# Editing a nanobody against a Corynebacterium cupin

The target was a cupin from Corynebacterium.

Target sequence: MADWTYIDGLADAHPGIEKTNYEIPRTDIKQAKPEVDLRGVTDGARVIRLAFRDGDVMPDHHAAAPILIMGQTGTVDISVEGADAPVTVTPGTGLHIGAKITHSLTALESATVTLLVLD

Starting nanobody, numbered sequentially along the chain: QVQLQESGGGLVQAGGSLRLSCAASGGTFSISAMGWFRQAPGKEREFVAASSLVLGITYYADSVRGRFTISRDNAKNTVYLEMNSLKPEDTAVYYCAAGTDKNGLKFLPKEYDFWGQGTQVTVSS

Structure prediction before any mutation:
């Protein structure tokens, strides 16, 4: 078993066209969802790239394990069950969320975050 | 070939609880996600809940969040839907679905490759 794992592409932008056209409503979950991409599995973590166009939403979800969300590019707001206000995540910041706690993410601009599922 | 079999449907009073099961068999190692949809008479099949096995996350339709819980038993290749605080509008045929695409959250029926036969849930007032 190797003692290390290289993981690339964590800051890669959403491959789709930015949605600046009023003809495609932001509430259409098929049209407004981020790219969700498994980048690697290591001992104790799944490493997932979440790439958002401006205004994309990852709707309410949870993991069975704790998670760590780390900003890579741009700005996202994270709404967490039980919190009074969203938490803003930018490059160089992160948010740990306990197991089974429901949360959602909304991009305030084109953005990429790393989601670690700590299982 | 993946095959899905639902069970656990039935008649329940409003406010009650029910647990659905979906057992997967066949080439199940290719399954990346399992989920539940429902279809009321005269309506389109709509998303209820899903568990992404590959991503390790679980997500729900807004209408069932906080009331329904999806879980799985990987040893048995079985996914469950625990339905609490049931309302008459939850009355529908519930379908289990499985998908093989590793990425993305899957909210649409066309994103799932395999389907069960359905189990009826009826919630009386």
């Amino acid at each position: 078993m190797a003692d290390w794992t290289y993981i690339d592409g964590l800051a890669d932008a959403h491959p789709g066209i930015e949605k600046t056209n009023y003809e495609i409503p932001r509430t259409d979950i098929k049209q407004a969802k981020p790219e969700v991409d498994l980048r690697g599995v290591t001992d104790g973590a799944r490493v997932i790239r979440l790439a958002f166009r401006d205004g994309d939403v990852m709707p309410d979800h949870h993991a069975a394990a704790p998670i760590l969300i780390m900003g890579q590019t741009g700005t996202v707001d994270i709404s967490v069950e039980g919190a009074d206000a969203p938490v803003t995540v930018t490059p160089g910041t992160g948010l740990h969320i306990g197991a089974k706690i429901t949360h959602s993410l909304t991009a305030l601009e084109s953005a990429t975050v790393t989601l670690l599922v700590l299982d | 070939q993946v095959q899905l079999q639902e069970s656990g449907g039935g008649l329940v009073q409003a406010g009650g609880s029910l647990r659905l099961s979906c057992a997967a068999s066949g080439g199940t190692f290719s399954i990346s996600a399992m989920g539940w949809f429902r279809q009321a008479p005269g309506k389109e099949r709509e998303f209820v809940a899903a568990s992404s096995l590959v991503l390790g996350i679980t997500y729900y339709a807004d209408s069932v969040r906080g009331r329904f819980t999806i879980s799985r038993d990987n040893a048995k290749n079985t996914v469950y839907l625990e339905m609490n605080s049931l309302k008459p509008e939850d009355t529908a045929v519930y379908y289990c679905a499985a998908g093989t695409d590793k990425n993305g959250l899957k909210f649409l029926p066309k994103e799932y490759d395999f389907w069960g036969q359905g189990t009826q849930v009826t919630v009386s007032s």

All structures and effects on binding were computed predictions, not measurements.

## CDR3 and CDR2 beside the target's strands

E111F, in CDR3, gave a poorer predicted binder and was dropped. Binder Glu111 had formed a salt bridge with target Lys33, which an uncharged phenylalanine cannot make. The mutant could not be placed reliably on the target, so the cause remained uncertain.

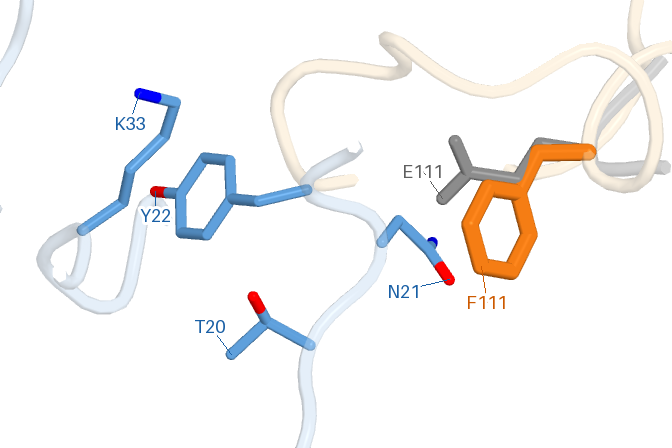
E111F, with the old side chain gray, the new one orange, and target Thr20, Asn21, Tyr22 and Lys33 blue. Here and below, any dashes link polar atoms that lie close in one sampled model; the text counts only contacts that most of the models share.

L53Y, in CDR2, left predicted affinity about level and was not kept. Binder Leu53 had only grazed target Arg46, whereas Tyr53 hydrogen-bonded to it through the binder's backbone, a bond that requires no aromatic ring.

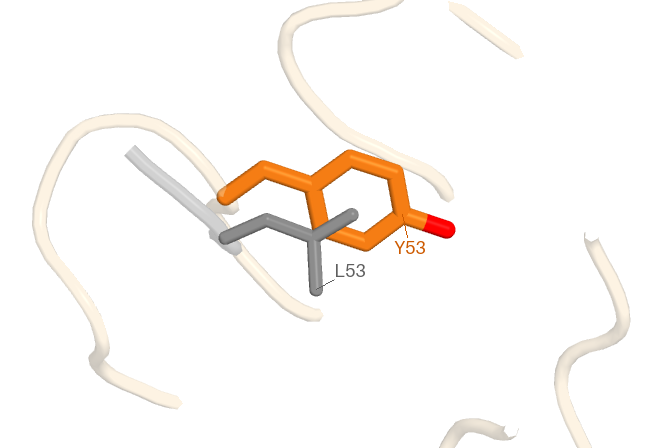
L53Y, with no target residue near enough to be drawn.

N103Q, in CDR3, made little difference to predicted binding and was set aside. Like asparagine, the longer glutamine lay against target Asp37 and hydrogen-bonded to the backbone of target Leu38, so either amide apparently served.

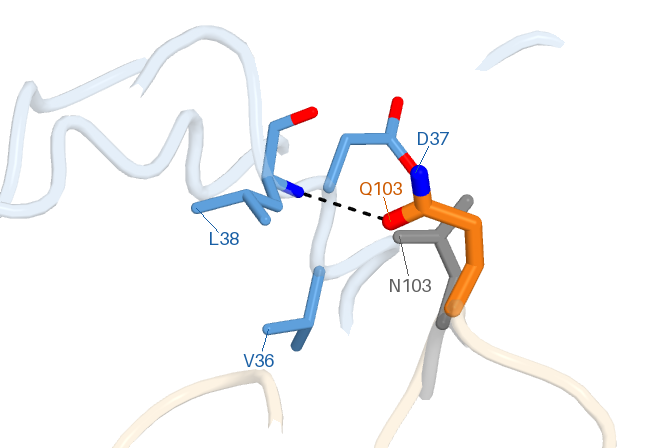
N103Q beside target Val36, Asp37 and Leu38.

I57L, in CDR2, outperformed the starting design in silico and became the parent sequence. Leu57 kept isoleucine's contact with target His61 and also reached target Ala63, although binder Tyr60 lost its packing against target His62. Moving the side chain's branch one carbon outward may have improved the fit against this loop.

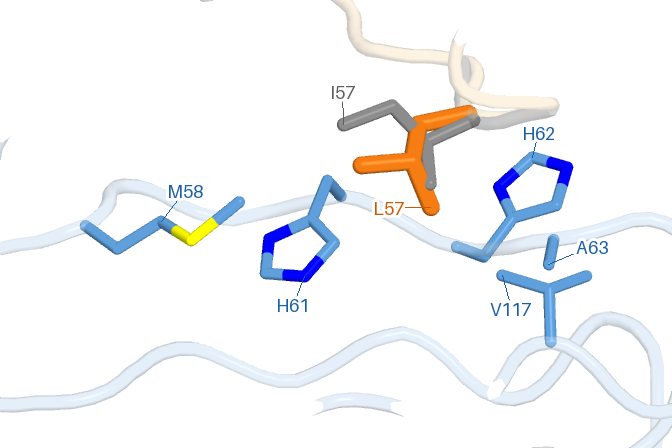
I57L among target Met58, His61, His62, Ala63 and Val117.

With F107Y, in CDR3, predicted affinity held steady, and the parent sequence stayed. Both rings rested against target Lys33 and Pro59, and the added hydroxyl found no new partner.

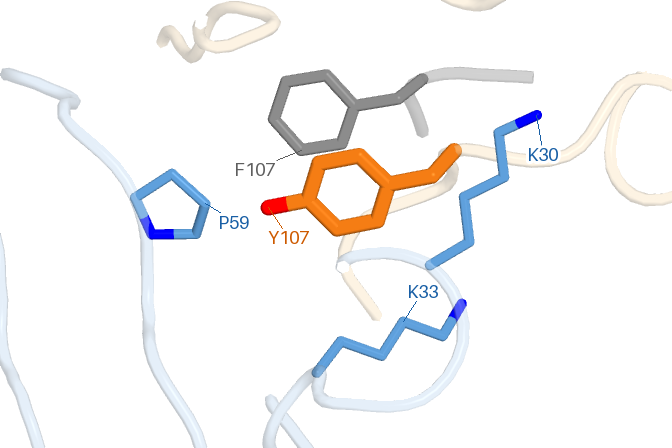
F107Y near target Lys30, Lys33 and Pro59.

## Contacts around target Val36 and His61

L57I/N103S weakened predicted binding and was discarded. Ile57 made no lasting contact where leucine had met target His61 and Ala63, and binder Thr58 stopped packing against target His62. The short Ser103 only brushed target Val36, giving up asparagine's contacts with Asp37 and the Leu38 backbone. The result agreed with the earlier preference for Leu57, but the two edits' shares could not be separated.

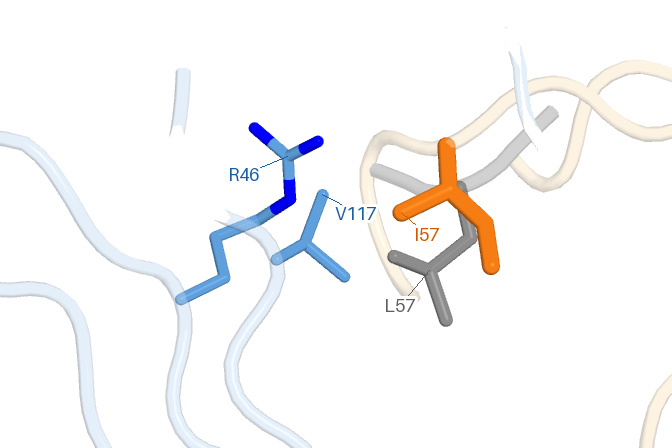
L57I near target Arg46 and Val117, with the old binder overlaid on the new pose.

Y59K/L108F, spanning CDR2 and CDR3, was a far poorer predicted binder and was rejected. In the parent sequence, Tyr59 lay against target His61 and Leu108 against target Lys30; the mutant had no dependable placement. Trading a ring for a flexible, charged chain at 59 or adding bulk at 108 could each have been responsible.

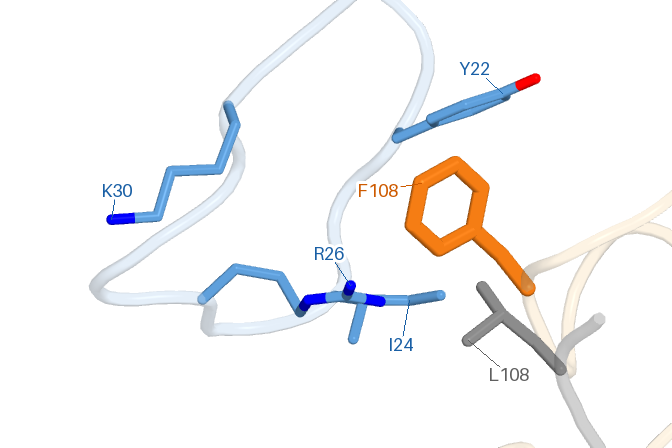
L108F near target Tyr22, Ile24, Arg26 and Lys30.

N103V performed about as well as the parent sequence in silico and was not adopted. Valine merely skimmed target Val36, losing both the packing against target Asp37 and the hydrogen bond to target Leu38. Those asparagine contacts therefore seemed dispensable.

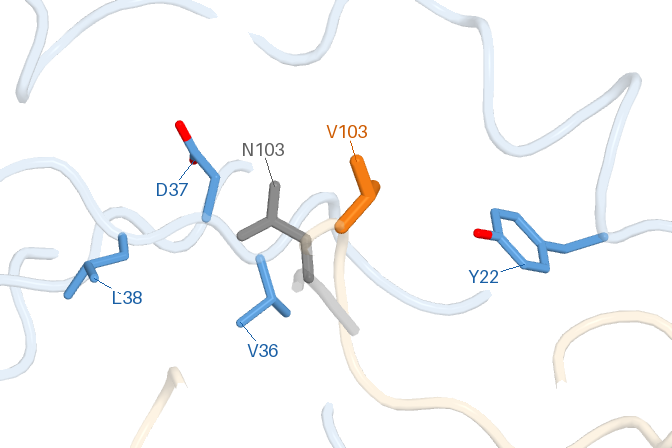
N103V beside target Tyr22, Val36, Asp37 and Leu38.

With N103K/F107L, both in CDR3, predicted affinity rose, and this mutant became the parent sequence. Lys103 held none of asparagine's contacts with target Val36, Asp37 and Leu38, while Leu107 touched target Lys33 and Pro59 more lightly than phenylalanine had. These thinner contacts did not explain the gain, and neither edit could be credited alone.

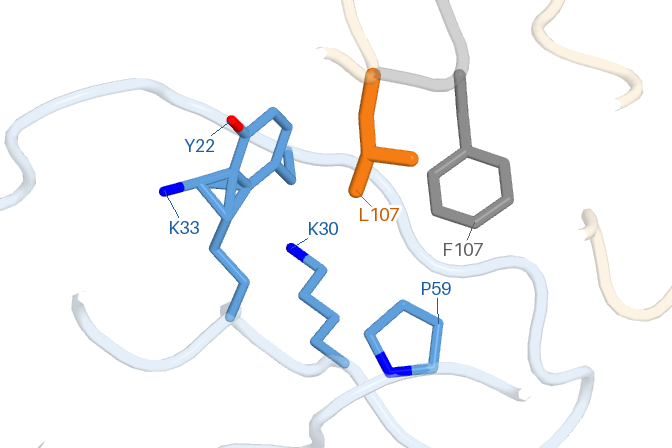
F107L near target Tyr22, Lys30, Lys33 and Pro59.

L57M made predicted binding much weaker, so leucine stayed. Binder Leu57 had packed against target His61; methionine kept that contact and extended to target Met58 and Leu115, while binder Lys103 settled against target Asp37. Nothing in these added contacts accounted for the loss, a warning against judging a side chain by how much it touches.

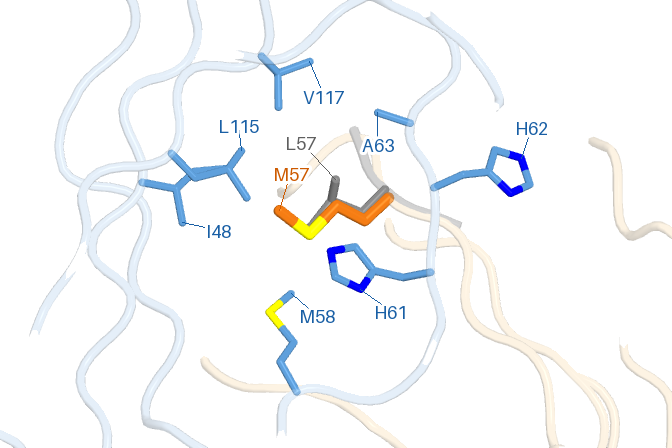
L57M among target Ile48, Met58, His61, Leu115 and Val117.

G104Y/L108N, in CDR3, was expected to be a far weaker binder and was dropped. Binder Gly104 had only grazed target Val36, and Leu108 had no persistent partner in this parent sequence, yet the mutant could not be positioned with confidence. Glycine allows tight turns and close approaches that tyrosine may have prevented, although the polar replacement at 108 could also have mattered.

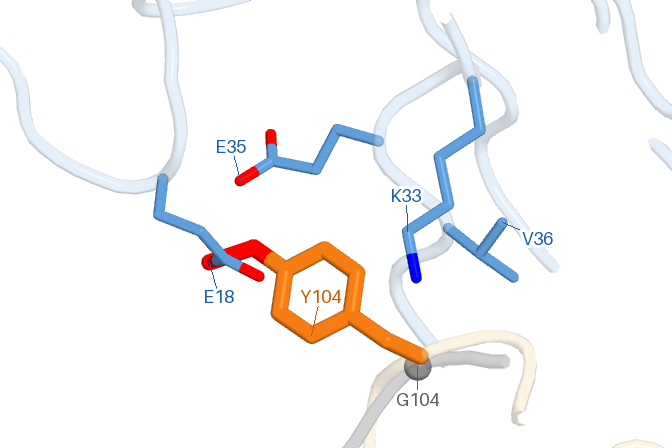
G104Y near target Glu18, Lys33, Glu35 and Val36.

L57F/L105I left predicted affinity essentially unchanged and was not carried forward. Phe57 added target Ile48, Met58 and Leu115 to leucine's His61 contact. In CDR3, Ile105 kept target Met58 and Pro59 but exchanged Val36 for packing and a backbone hydrogen bond with target Lys33. Binder Lys103 also met target Asp37. Wider hydrophobic contact at 57 again came without a gain, though the edits might have offset each other.

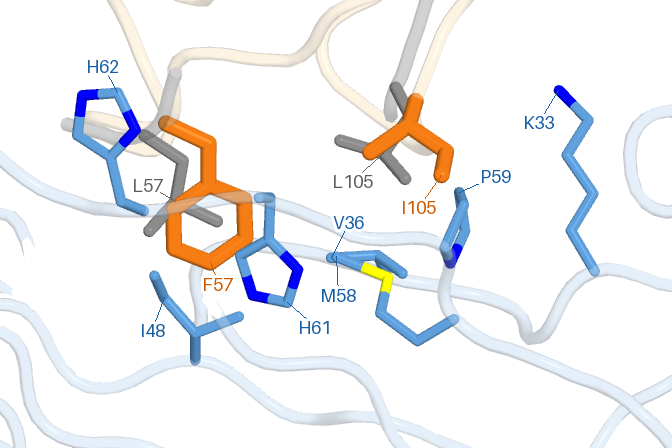
L57F/L105I among target Lys33, Val36, Ile48, Met58, Pro59 and His61.

E111F, now made on the newer parent sequence, sharply lowered predicted affinity and was rejected. Again no reliable pose emerged. This time binder Glu111 had no stable target contact to lose, so a broken salt bridge could not explain both results. Perhaps a large hydrophobic ring here disturbed the shape of CDR3.

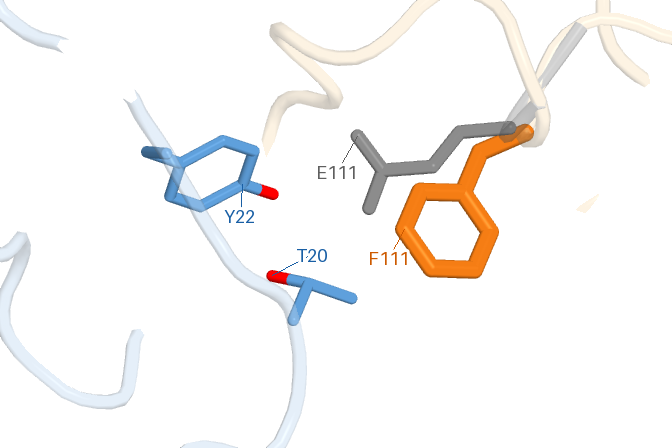
E111F near target Thr20 and Tyr22, with the mutant overlaid on the earlier design's pose.

## CDR2 at target His62 and Arg46

T58S gave a better predicted binder and became the parent sequence. Serine preserved threonine's backbone-to-backbone hydrogen bond and packing with target His62, and the binder's framework residue Tyr60 gained a hydrogen bond to the same histidine. Removing threonine's methyl group may have let this stretch sit more comfortably against the target loop.

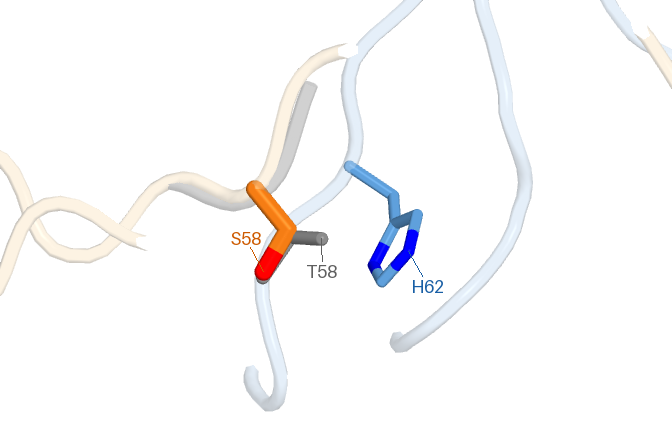
T58S beside target His62.

L53F had no clear effect on predicted binding and was not kept. Leucine and phenylalanine both hydrogen-bonded to target Arg46 through their backbone. Elsewhere, binder Leu57 reached target Ile48 and binder Lys110 formed a salt bridge with target Glu23, without evident benefit.

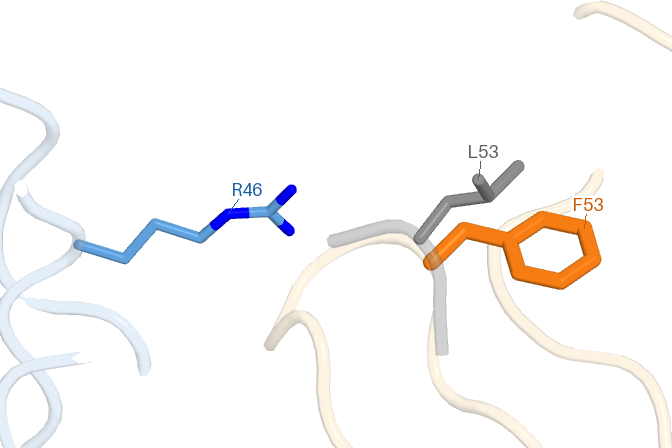
L53F beside target Arg46.

L53W roughly matched the parent sequence in silico, and leucine was retained. The backbone hydrogen bond to target Arg46 persisted. With tyrosine, phenylalanine and tryptophan all neutral, binder position 53 appeared to contribute mainly through its main chain.

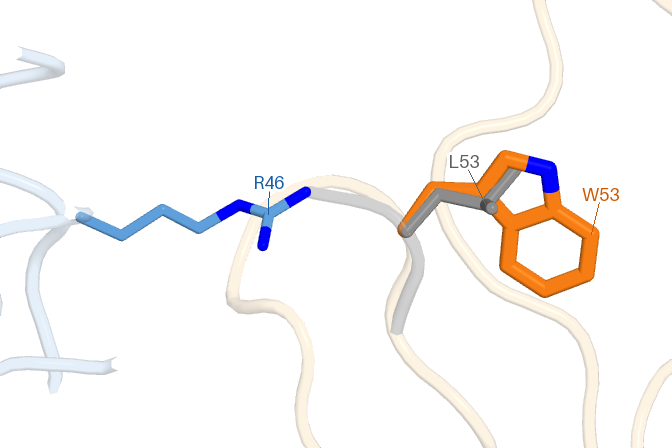
L53W beside target Arg46.

L57I/S58T underperformed the parent sequence in silico and was discarded. Ile57 still lay against target His61, and Thr58 kept the backbone hydrogen bond to target His62 but no longer packed against it. Both restored residues branch close to the backbone, which may suit this loop less well, consistent with the earlier single edits.

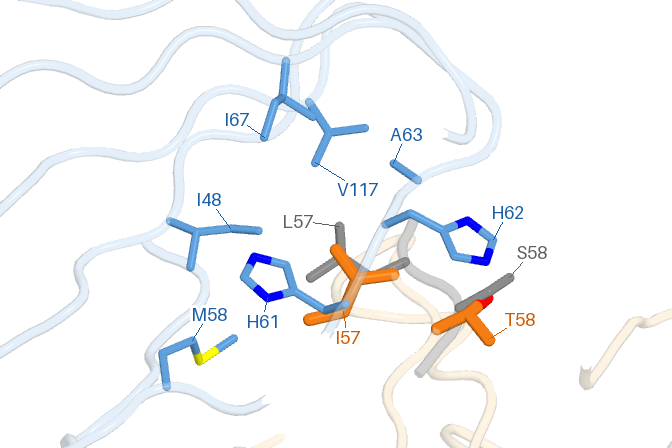
L57I/S58T among target Ile48, Met58, His61, His62 and Ala63.

With L57T/S58D, predicted affinity fell steeply, and the parent sequence stood. Thr57 exchanged packing against target His61 for a hydrogen bond to the His62 backbone, while Asp58 lost serine's hold on that residue. The nanobody shifted: its Leu55 left target Leu38 and Ile48 for Met58, and its Tyr59 left target His61. A new backbone hydrogen bond from binder Lys102 to target Leu38 and a salt bridge from binder Lys103 to target Glu35 did not compensate. Added polarity and charge probably suited this partly hydrophobic site poorly, though neither edit was tested alone.

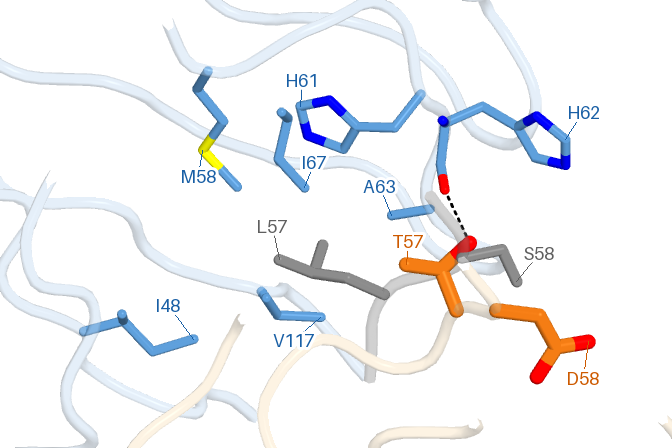
L57T/S58D among target Ile48, Met58, His61, His62 and Ala63.

## The interface as a whole

The best design carried I57L/T58S/N103K/F107L. It was a far better predicted binder than the starting nanobody, and its interface was modelled with confidence.

Final sequence: QVQLQESGGGLVQAGGSLRLSCAASGGTFSISAMGWFRQAPGKEREFVAASSLVLGLSYYADSVRGRFTISRDNAKNTVYLEMNSLKPEDTAVYYCAAGTDKKGLKLLPKEYDFWGQGTQVTVSS

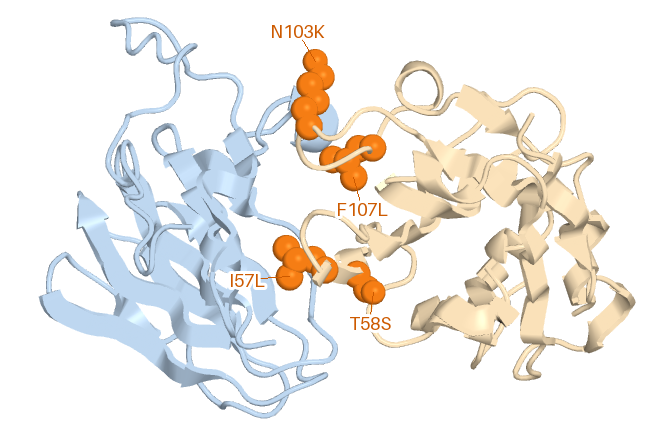
The final complex, with the target pale blue, the binder pale orange and the side chains that differ from the start as orange spheres.

The predictions favored an interface carried largely by CDR2 and the adjoining framework. Along the target's histidine loop, binder Leu57 and Tyr59 lay against His61, Ser58 and Tyr60 hydrogen-bonded to His62, and Arg65 formed a salt bridge with target Asp60. The clearest preferences, each isolated by a single edit, were for hydrophobic leucine over isoleucine or methionine at 57 and for small serine over threonine at 58.

Aliphatic side chains covered the neighboring surface. Binder Val54 and Leu55, which were never edited, together met target Val36, Leu38 and Ile48. In CDR3, Leu105 lay against target Val36, Met58 and Pro59, and Leu107 against target Lys33. Binder Lys103 and Leu107 were supported only as a pair, while position 53 accepted large rings and position 103 did not need its amide.

The predictions argued against methionine at binder position 57, a polar and acidic pair at 57 and 58, and phenylalanine at 111. They also disfavored Y59K/L108F and G104Y/L108N, making Tyr59, Gly104 and Leu108 the cautious choices. Overall, they favored modestly sized side chains fitted to the target's histidine loop over added bulk or extra contacts.